Scientist: The target is the glycine cleavage system H protein from Aquificota, possibly just one domain: MEFPEDLLYTREHTWARQEEDGRVVIGVTEFVQRELGEISYVELPPEGEKVSQMEVIGSVESLRGVTEIYSPLSGTVMEVNELLLDDPTVINDDPYGEGWIAVVELEDPSELDRLMDAWDYQALIERELEGFSLEDDEEE

The starting design is an 89-residue minibinder: ERERERERERSRRSRRERMSKKQLLQRAKQYLKVLREYERGGTPEEIEKEKEFLELIEKMKENPEEYRDSLLALREKLYRYARERLAAQ

Structure prediction before any mutation:
Amino acid sequence: MEFPEDLLYTREHTWARQEEDGRVVIGVTEFVQRELGEISYVELPPEGEKVSQMEVIGSVESLRGVTEIYSPLSGTVMEVNELLLDDPTVINDDPYGEGWIAVVELEDPSELDRLMDAWDYQALIERELEGFSLEDDEEE
Amino acid sequence: ERERERERERSRRSRRERMSKKQLLQRAKQYLKVLREYERGGTPEEIEKEKEFLELIEKMKENPEEYRDSLLALREKLYRYARERLAAQ
Repeated sequence: MEFPEDLLYTREHTWARQEEDGRVVIGVTEFVQRELGEISYVELPPEGEKVSQMEVIGSVESLRGVTEIYSPLSGTVMEVNELLLDDPTVINDDPYGEGWIAVVELEDPSELDRLMDAWDYQALIERELEGFSLEDDEEE
Repeated sequence: ERERERERERSRRSRRERMSKKQLLQRAKQYLKVLREYERGGTPEEIEKEKEFLELIEKMKENPEEYRDSLLALREKLYRYARERLAAQ
């Protein structure tokens, strides 16, 4: 499983790629597409919508279930990937590239400090896959 | 200032409503596409399910919100059918 080092991540399995113009491209991670298998539908946020950090802005569906898309950052949705309306399996094939979901114009750049880098996200995923969650005492 | 905020909120709600209606119709079309991927024989049951989706899509062109529950009910039947097809292989 890959964890591109130029991205930031959330615990809800979304990624953010910072662009030079103050915009951020967002999508779901490879973990999501592996968990869902072949994706059958993507609910996209409307263009022009103002969103808040960690707000649910859409969803990804498959035969296995539905995963909500949480915005990693606050801002305005400037563009959405309309390819996903016709072929949602692009997320299965290229979740970090052609499978992008939305472009957000950042309202508050300081919110980037609350996101995980690839190393921290990889550690989270490895813990979940290897069952190390028992060490986190999550059932307390 | 407050009136501008209310106007912006109404505008955001209107955009969400339009996207929801467009997306509901697109959702129905995607579910029909999924059904066709799992159909192999053209059985009477498969033909009837496809007809249900086609009729629903036609109705949704006018009032997609009115048929939201019907669409979600068909989605559940579709996903159950597809899972059963995969398990029988």

How does it sit?

Colleague: Every structure and outcome here is computed, with each change judged from a predicted interface and nothing measured. The binder uses its first and third helices. The first runs from the target's Pro46 loop, past Leu85 and Asp86, to the strand carrying Ser40 and Tyr41. The third lies against the target's Glu61 and Leu63. Binder residues Arg27, Tyr31, Arg75 and Tyr79 all converge on that glutamate.

Scientist: What does Arg4Lys/Ser70Thr/Ala82Ile do?

Colleague: The modelled interaction gets stronger, and this becomes the parent sequence. Binder positions 4 and 70 make no lasting target contact. Position 82, on the third helix, meets the target's Leu63 before and after, and isoleucine offers it more nonpolar surface. That may explain the gain, though no replacement is isolated. Elsewhere, the binder's Tyr31 and Tyr79 settle against Glu61, while its Arg16 loses its salt bridges.

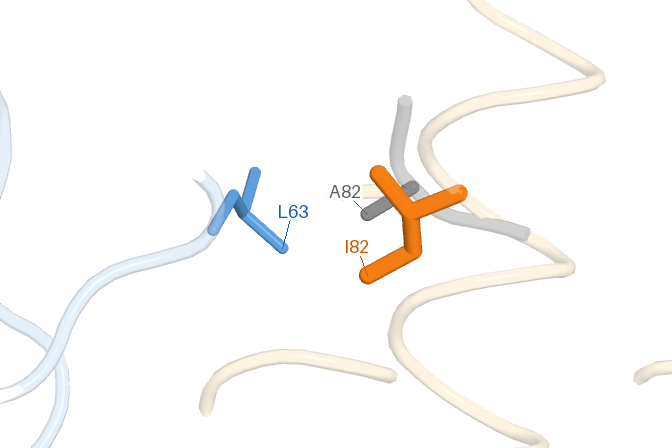
Ala82Ile beside the target's Leu63, with the old side chain gray, the new one orange and target residues blue. Throughout, dashed lines are the polar contacts of just the one model drawn; the discussion ignores those that don't recur across predictions.

Scientist: And Gln23Leu, in the first helix?

Colleague: It weakens the modelled interaction, so the parent sequence stays. The glutamine hydrogen-bonds to the backbone of the target's Leu44 and rests against Leu44 and Leu85, while its own backbone bonds to Tyr41. Leucine keeps only the Leu85 contact. Despite the nonpolar neighbours, this spot seems to need an amide that can reach the target's backbone.

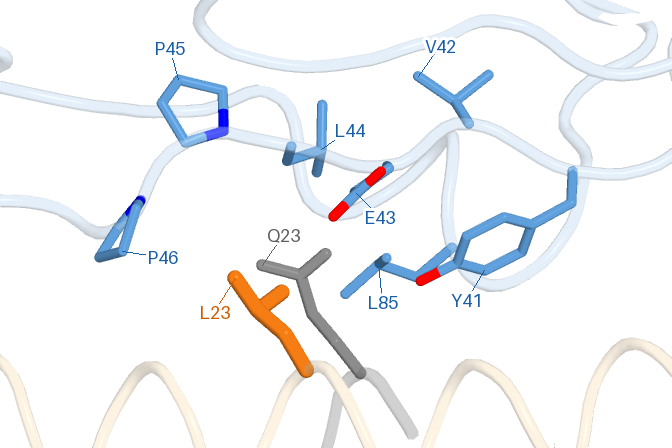
Gln23Leu among target residues including Tyr41, Leu44 and Leu85.

Scientist: What about Arg16Thr/Arg27Gln/Tyr38Arg?

Colleague: The modelled interaction is far weaker, with no reliable placement of the binder. In the parent sequence's first helix, Arg16 only grazes the target, Arg27 lies against Tyr41 and salt-bridges to Glu61, and Tyr38 covers Leu63. Removing the charge at 27 and putting one beside a leucine could both hurt, but their effects can't be separated.

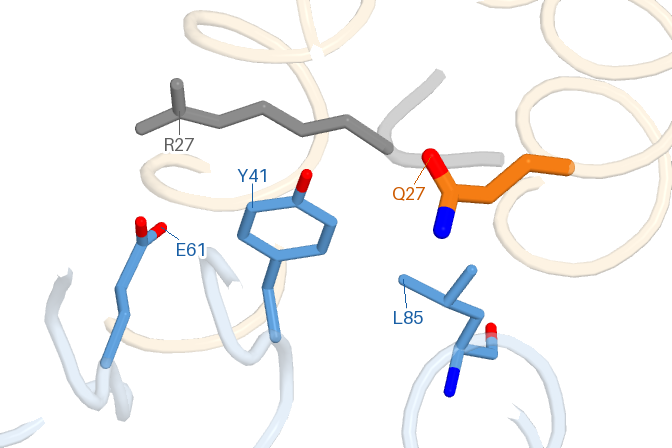
Arg27Gln laid onto the earlier design's pose, near the target's Tyr41, Glu61 and Leu85.

Scientist: How does Glu37Ala/Tyr79Gln/Arg83Lys fare?

Colleague: Much weaker in the model, and the pose becomes uncertain. Alanine should relieve repulsion between the binder's Glu37 and the target's Glu38. But on the third helix, Tyr79 hydrogen-bonds to the target's Ser40 and Glu61 with its ring against Leu63, and Arg83 bonds to the Leu63 backbone. Glutamine has no ring and lysine has less reach, so either could outweigh that relief.

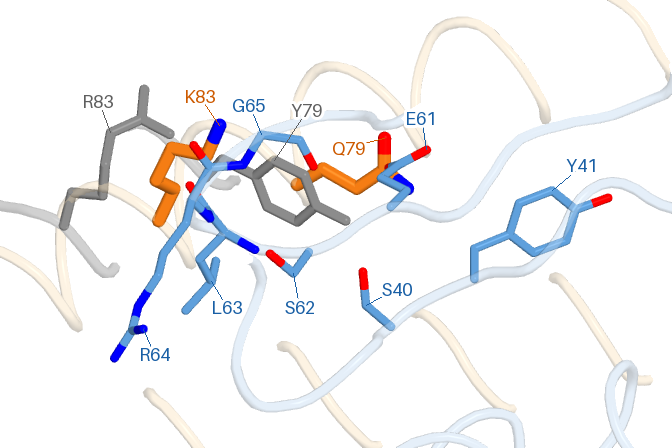
Tyr79Gln/Arg83Lys laid onto the earlier design's pose, with the target's Ser40, Glu61 and Leu63.

Scientist: Next is Gln23Arg/Tyr38Trp/Arg75Phe.

Colleague: This greatly weakens the modelled interaction, leaving no trustworthy pose. Arginine is longer than the glutamine that fits against the target's Leu44, tryptophan enlarges the ring over Leu63, and phenylalanine can't replace the salt bridge from the third helix's Arg75 to Glu61. Any of them could contribute.

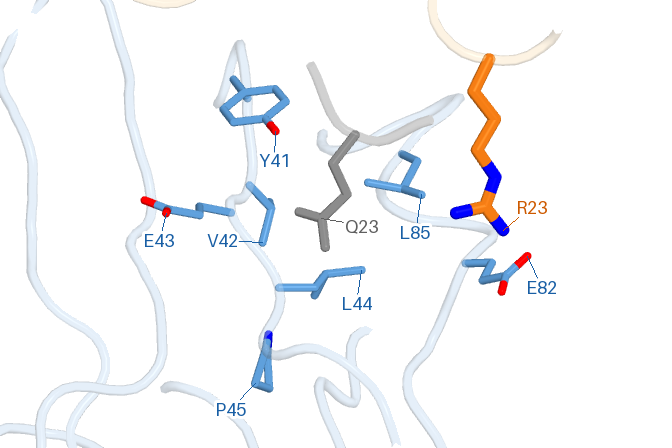
Gln23Arg laid onto the earlier design's pose, near the target's Tyr41, Leu44 and Leu85.

Scientist: What happens with Val34Ser alone?

Colleague: The modelled interaction gets weaker. This first-helix valine sits against the target's Ser40, which the smaller serine hardly reaches. New polar contacts from the binder's Arg16 and Gln30 don't compensate. I infer that filling the space matters more here than offering the target's serine a polar partner.

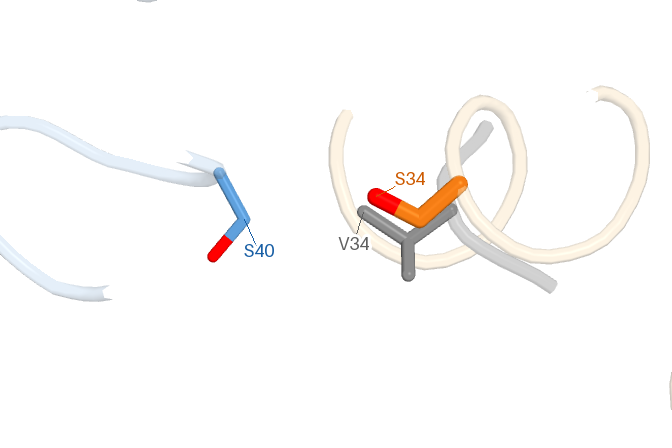
Val34Ser next to the target's Ser40.

Scientist: And Arg16His/Gln30His/Tyr79Phe?

Colleague: A large drop in the modelled interaction, with no dependable binding position. Arg16 is peripheral, but the binder's Gln30, midway along the first helix, nestles against the target's Tyr41 and Pro88, where a rigid histidine ring may fit poorly. Phenylalanine at 79 also lacks the hydroxyl that bonds to Ser40 and Glu61. The blame can't be divided.

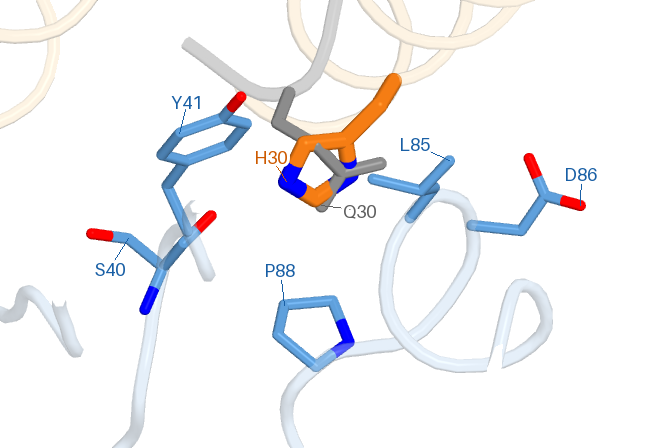
Gln30His laid onto the earlier design's pose, near the target's Tyr41, Leu85, Asp86 and Pro88.

Scientist: What does Met19Asn do?

Colleague: It leaves the modelled interaction about the same, and the parent sequence is kept. The first-helix methionine touches the target's Pro46, whereas the shorter, polar asparagine has no stable partner. That contact alone apparently contributes little.

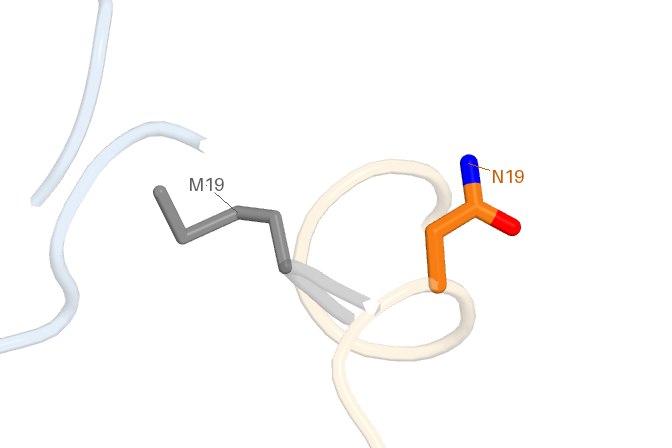
Met19Asn with the old binder laid onto the new pose and no target residue close enough to draw.

Scientist: And Met19Phe, at the same position?

Colleague: The modelled interaction becomes far stronger, giving a new parent sequence. Where methionine reaches only the target's Pro46, phenylalanine also meets Leu44, Pro45, Glu82 and Leu85. The broad ring seems to fill a largely nonpolar patch between the target's loop and helix that neither methionine nor asparagine exploits. The binder's Arg16 also regains a salt bridge to Glu49.

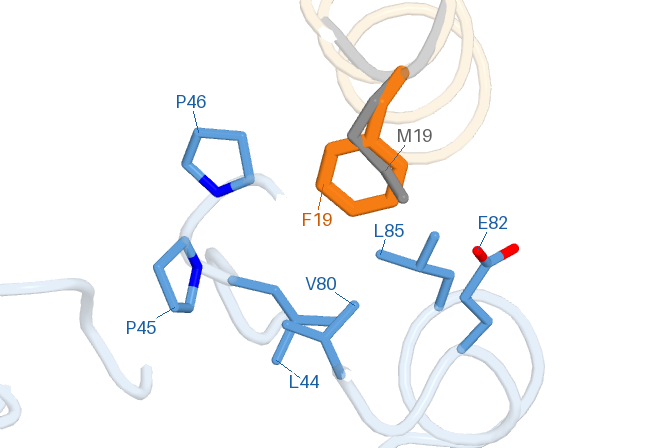
Met19Phe with the target's Leu44, Pro45, Pro46, Val80, Glu82 and Leu85.

Scientist: How about Arg16Gln/Tyr79Gln?

Colleague: Here the modelled interaction weakens sharply, and the binder can't be placed with confidence. Glutamine at 16 can't form the salt bridge to the target's Glu49, and at 79 it removes the ring lying along Glu61, Ser62 and Leu63. Both variants with Tyr79Gln fare badly, which casts suspicion on it without isolating it.

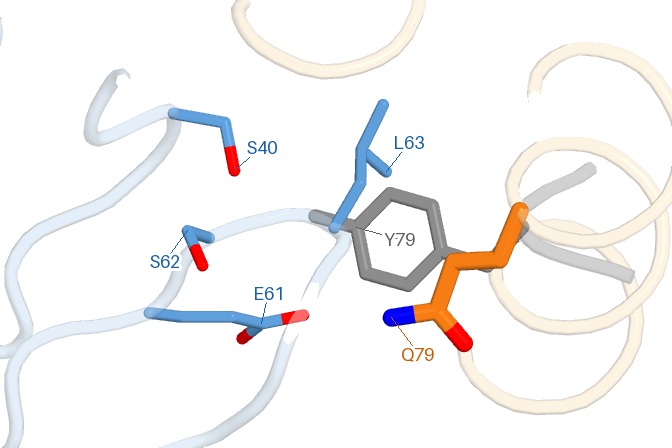
Tyr79Gln beside the target's Ser40, Glu61, Ser62 and Leu63.

Scientist: What comes of Gln23Arg/Tyr31Trp/Glu37Asp, all in the first helix?

Colleague: A far weaker modelled interaction, again without a credible pose. Arginine once more displaces the glutamine bonded to the target's Leu44 backbone. Tryptophan removes the Tyr31 hydroxyl that bonds to Glu61 and adds bulk, while aspartate keeps a negative charge near the target's Glu38. The first two look the likelier causes.

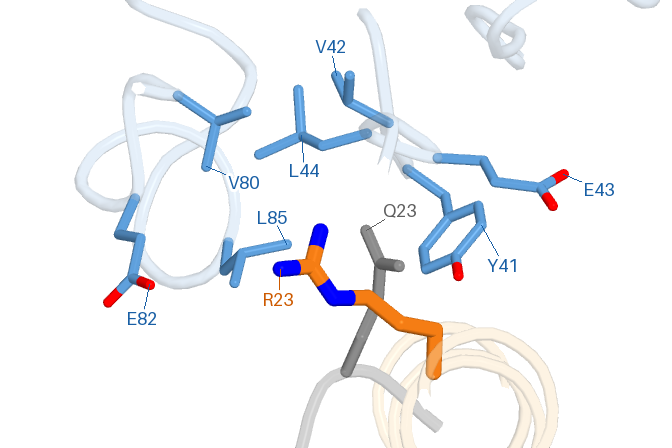
Gln23Arg among target residues including Tyr41, Glu43, Leu44 and Leu85.

Scientist: And Arg16Asn/Arg83Ala?

Colleague: The modelled interaction is much weaker, and the pose is unresolved. The binder gives up an arginine at each end of the interface: one by the target's Pro46 and Glu49, the other bonded to the Leu63 backbone. Alanine's side chain can't make that hydrogen bond, which may matter, although the asparagine could share responsibility.

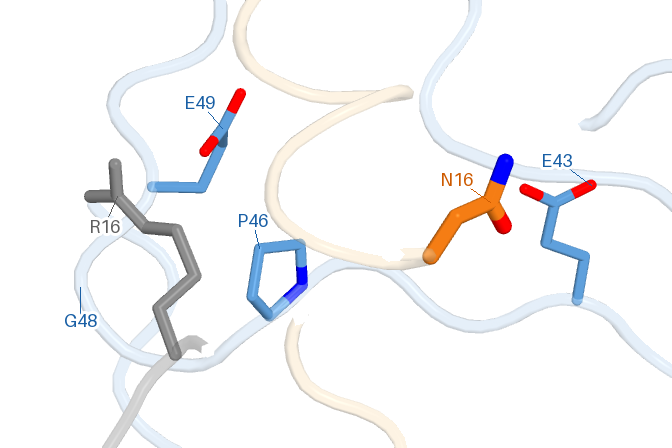
Arg16Asn laid onto the earlier design's pose, near the target's Pro46, Gly48 and Glu49.

Scientist: What about Arg75Gln/Tyr79Phe, in the third helix?

Colleague: It makes the modelled interaction weaker. Gln75 still hydrogen-bonds to the target's Glu61, but the salt bridge is gone. Phe79 stays against Glu61 and Leu63, but loses the hydrogen bonds to Ser40 and Glu61. The binder's Arg16 salt bridge disappears too. Similar shapes seem able to preserve the pose, while the charge, the hydroxyl or both add predicted strength.

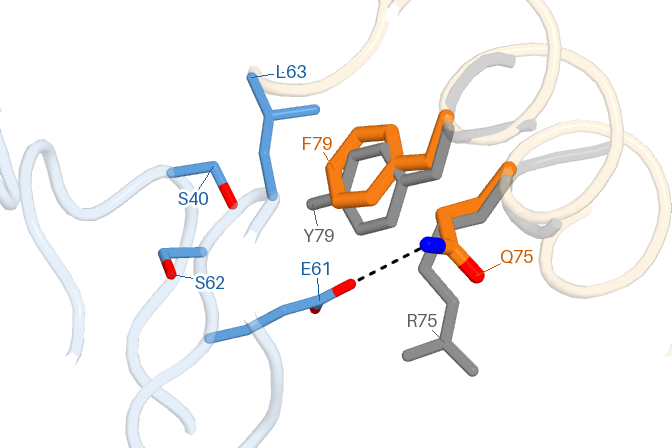
Arg75Gln/Tyr79Phe with the target's Ser40, Glu61, Ser62 and Leu63.

Scientist: How does Arg16Ala/Tyr81Met turn out?

Colleague: The modelled interaction strengthens, and this is now the parent sequence. Alanine keeps the contact with the target's Pro46 without the Glu49 salt bridge, while third-helix position 81 has no steady target partner either way. The binder's Gln30 gains hydrogen bonds to the backbone of Leu85 and Asp86, but those also appear with Val34Ser, so contacts don't fully explain the gain. Arg16 is evidently dispensable, suggesting that its earlier replacements may have suffered from the accompanying changes.

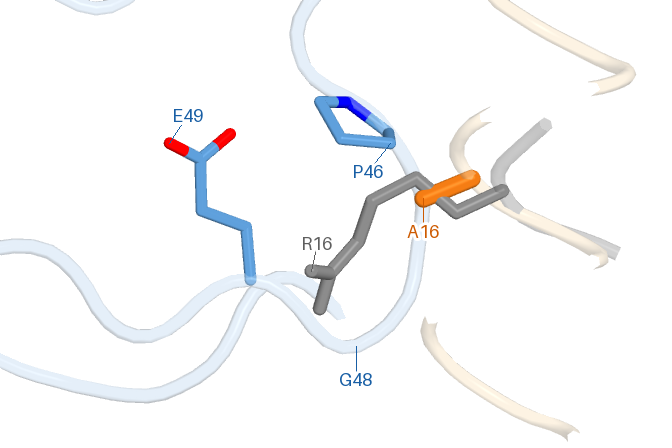
Arg16Ala near the target's Pro46, Gly48 and Glu49.

Scientist: And Lys33Phe/Glu37Phe/Arg75Asn?

Colleague: The modelled interaction falls off steeply, with no convincing placement. The new first-helix rings are near acidic target residues, Asp86 and Glu38, which are unpromising partners for phenylalanine. Short, neutral Asn75 can't salt-bridge to Glu61. Every variant lacking Arg75 has done worse, though each carries other replacements.

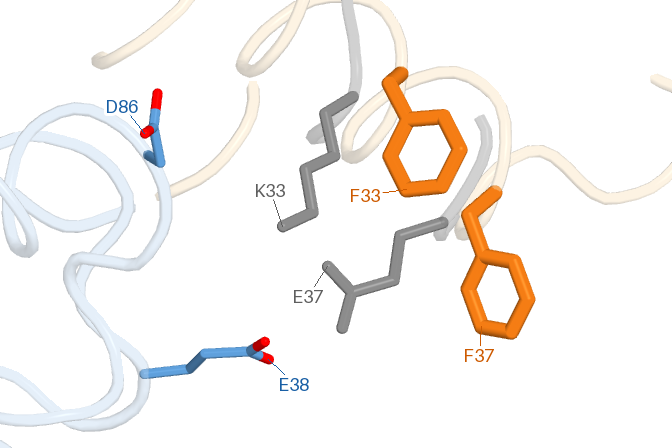
Lys33Phe/Glu37Phe laid onto the earlier design's pose, near the target's Glu38 and Asp86.

Scientist: What does Gln30His/Glu46Asp do?

Colleague: It leaves the modelled interaction far weaker. Binder position 46, on the second helix, has no lasting target contact with either residue. His30 lies against the target's Tyr41 instead of bonding to the backbone of Leu85 and Asp86. The binder's Phe19, Gln23 and Gln26 each lose a contact too, despite a new salt bridge from its Arg68 to the target's Glu43. Histidine probably disturbs the seating of the first helix.

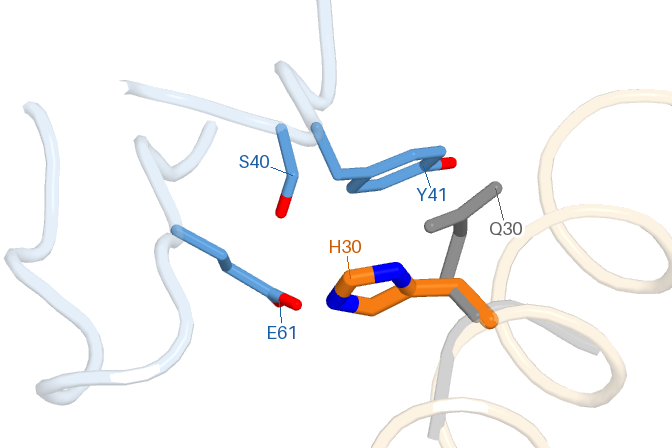
Gln30His with the old binder laid onto the new pose, beside the target's Ser40, Tyr41 and Glu61.

Scientist: So which design is best overall?

Colleague: The one carrying Arg4Lys/Arg16Ala/Met19Phe/Ser70Thr/Tyr81Met/Ala82Ile, with a confidently predicted interface and a modelled interaction far stronger than at the start: EREKERERERSRRSRAERFSKKQLLQRAKQYLKVLREYERGGTPEEIEKEKEFLELIEKMKENPEEYRDTLLALREKLYRMIRERLAAQ

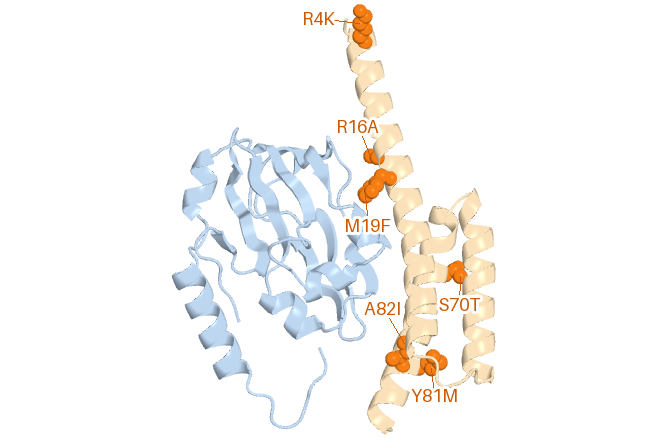
The final complex, with the target pale blue, the binder pale orange and side chains that differ from the start as orange spheres.

Scientist: What does this target want from a binder?

Colleague: The predictions favor an aromatic ring at binder position 19, filling the patch around the target's Leu44, Pro46, Val80 and Leu85. They favor glutamines at 23 and 30 which, with Gln26, hydrogen-bond to the target's backbone, and valine at 34 against Ser40. Those preferences are clearest at 19, 23 and 34, where single replacements are compared.

Combined replacements suggest keeping Arg27, Tyr31, Arg75 and Tyr79 around the target's Glu61, with Tyr38 and Ile82 covering Leu63 and Arg83 reaching its backbone. Position 16 can be small. The predictions argue against leucine or arginine at 23, histidine at 30, shrinking 34, and stripping the charges or hydroxyls that surround Glu61.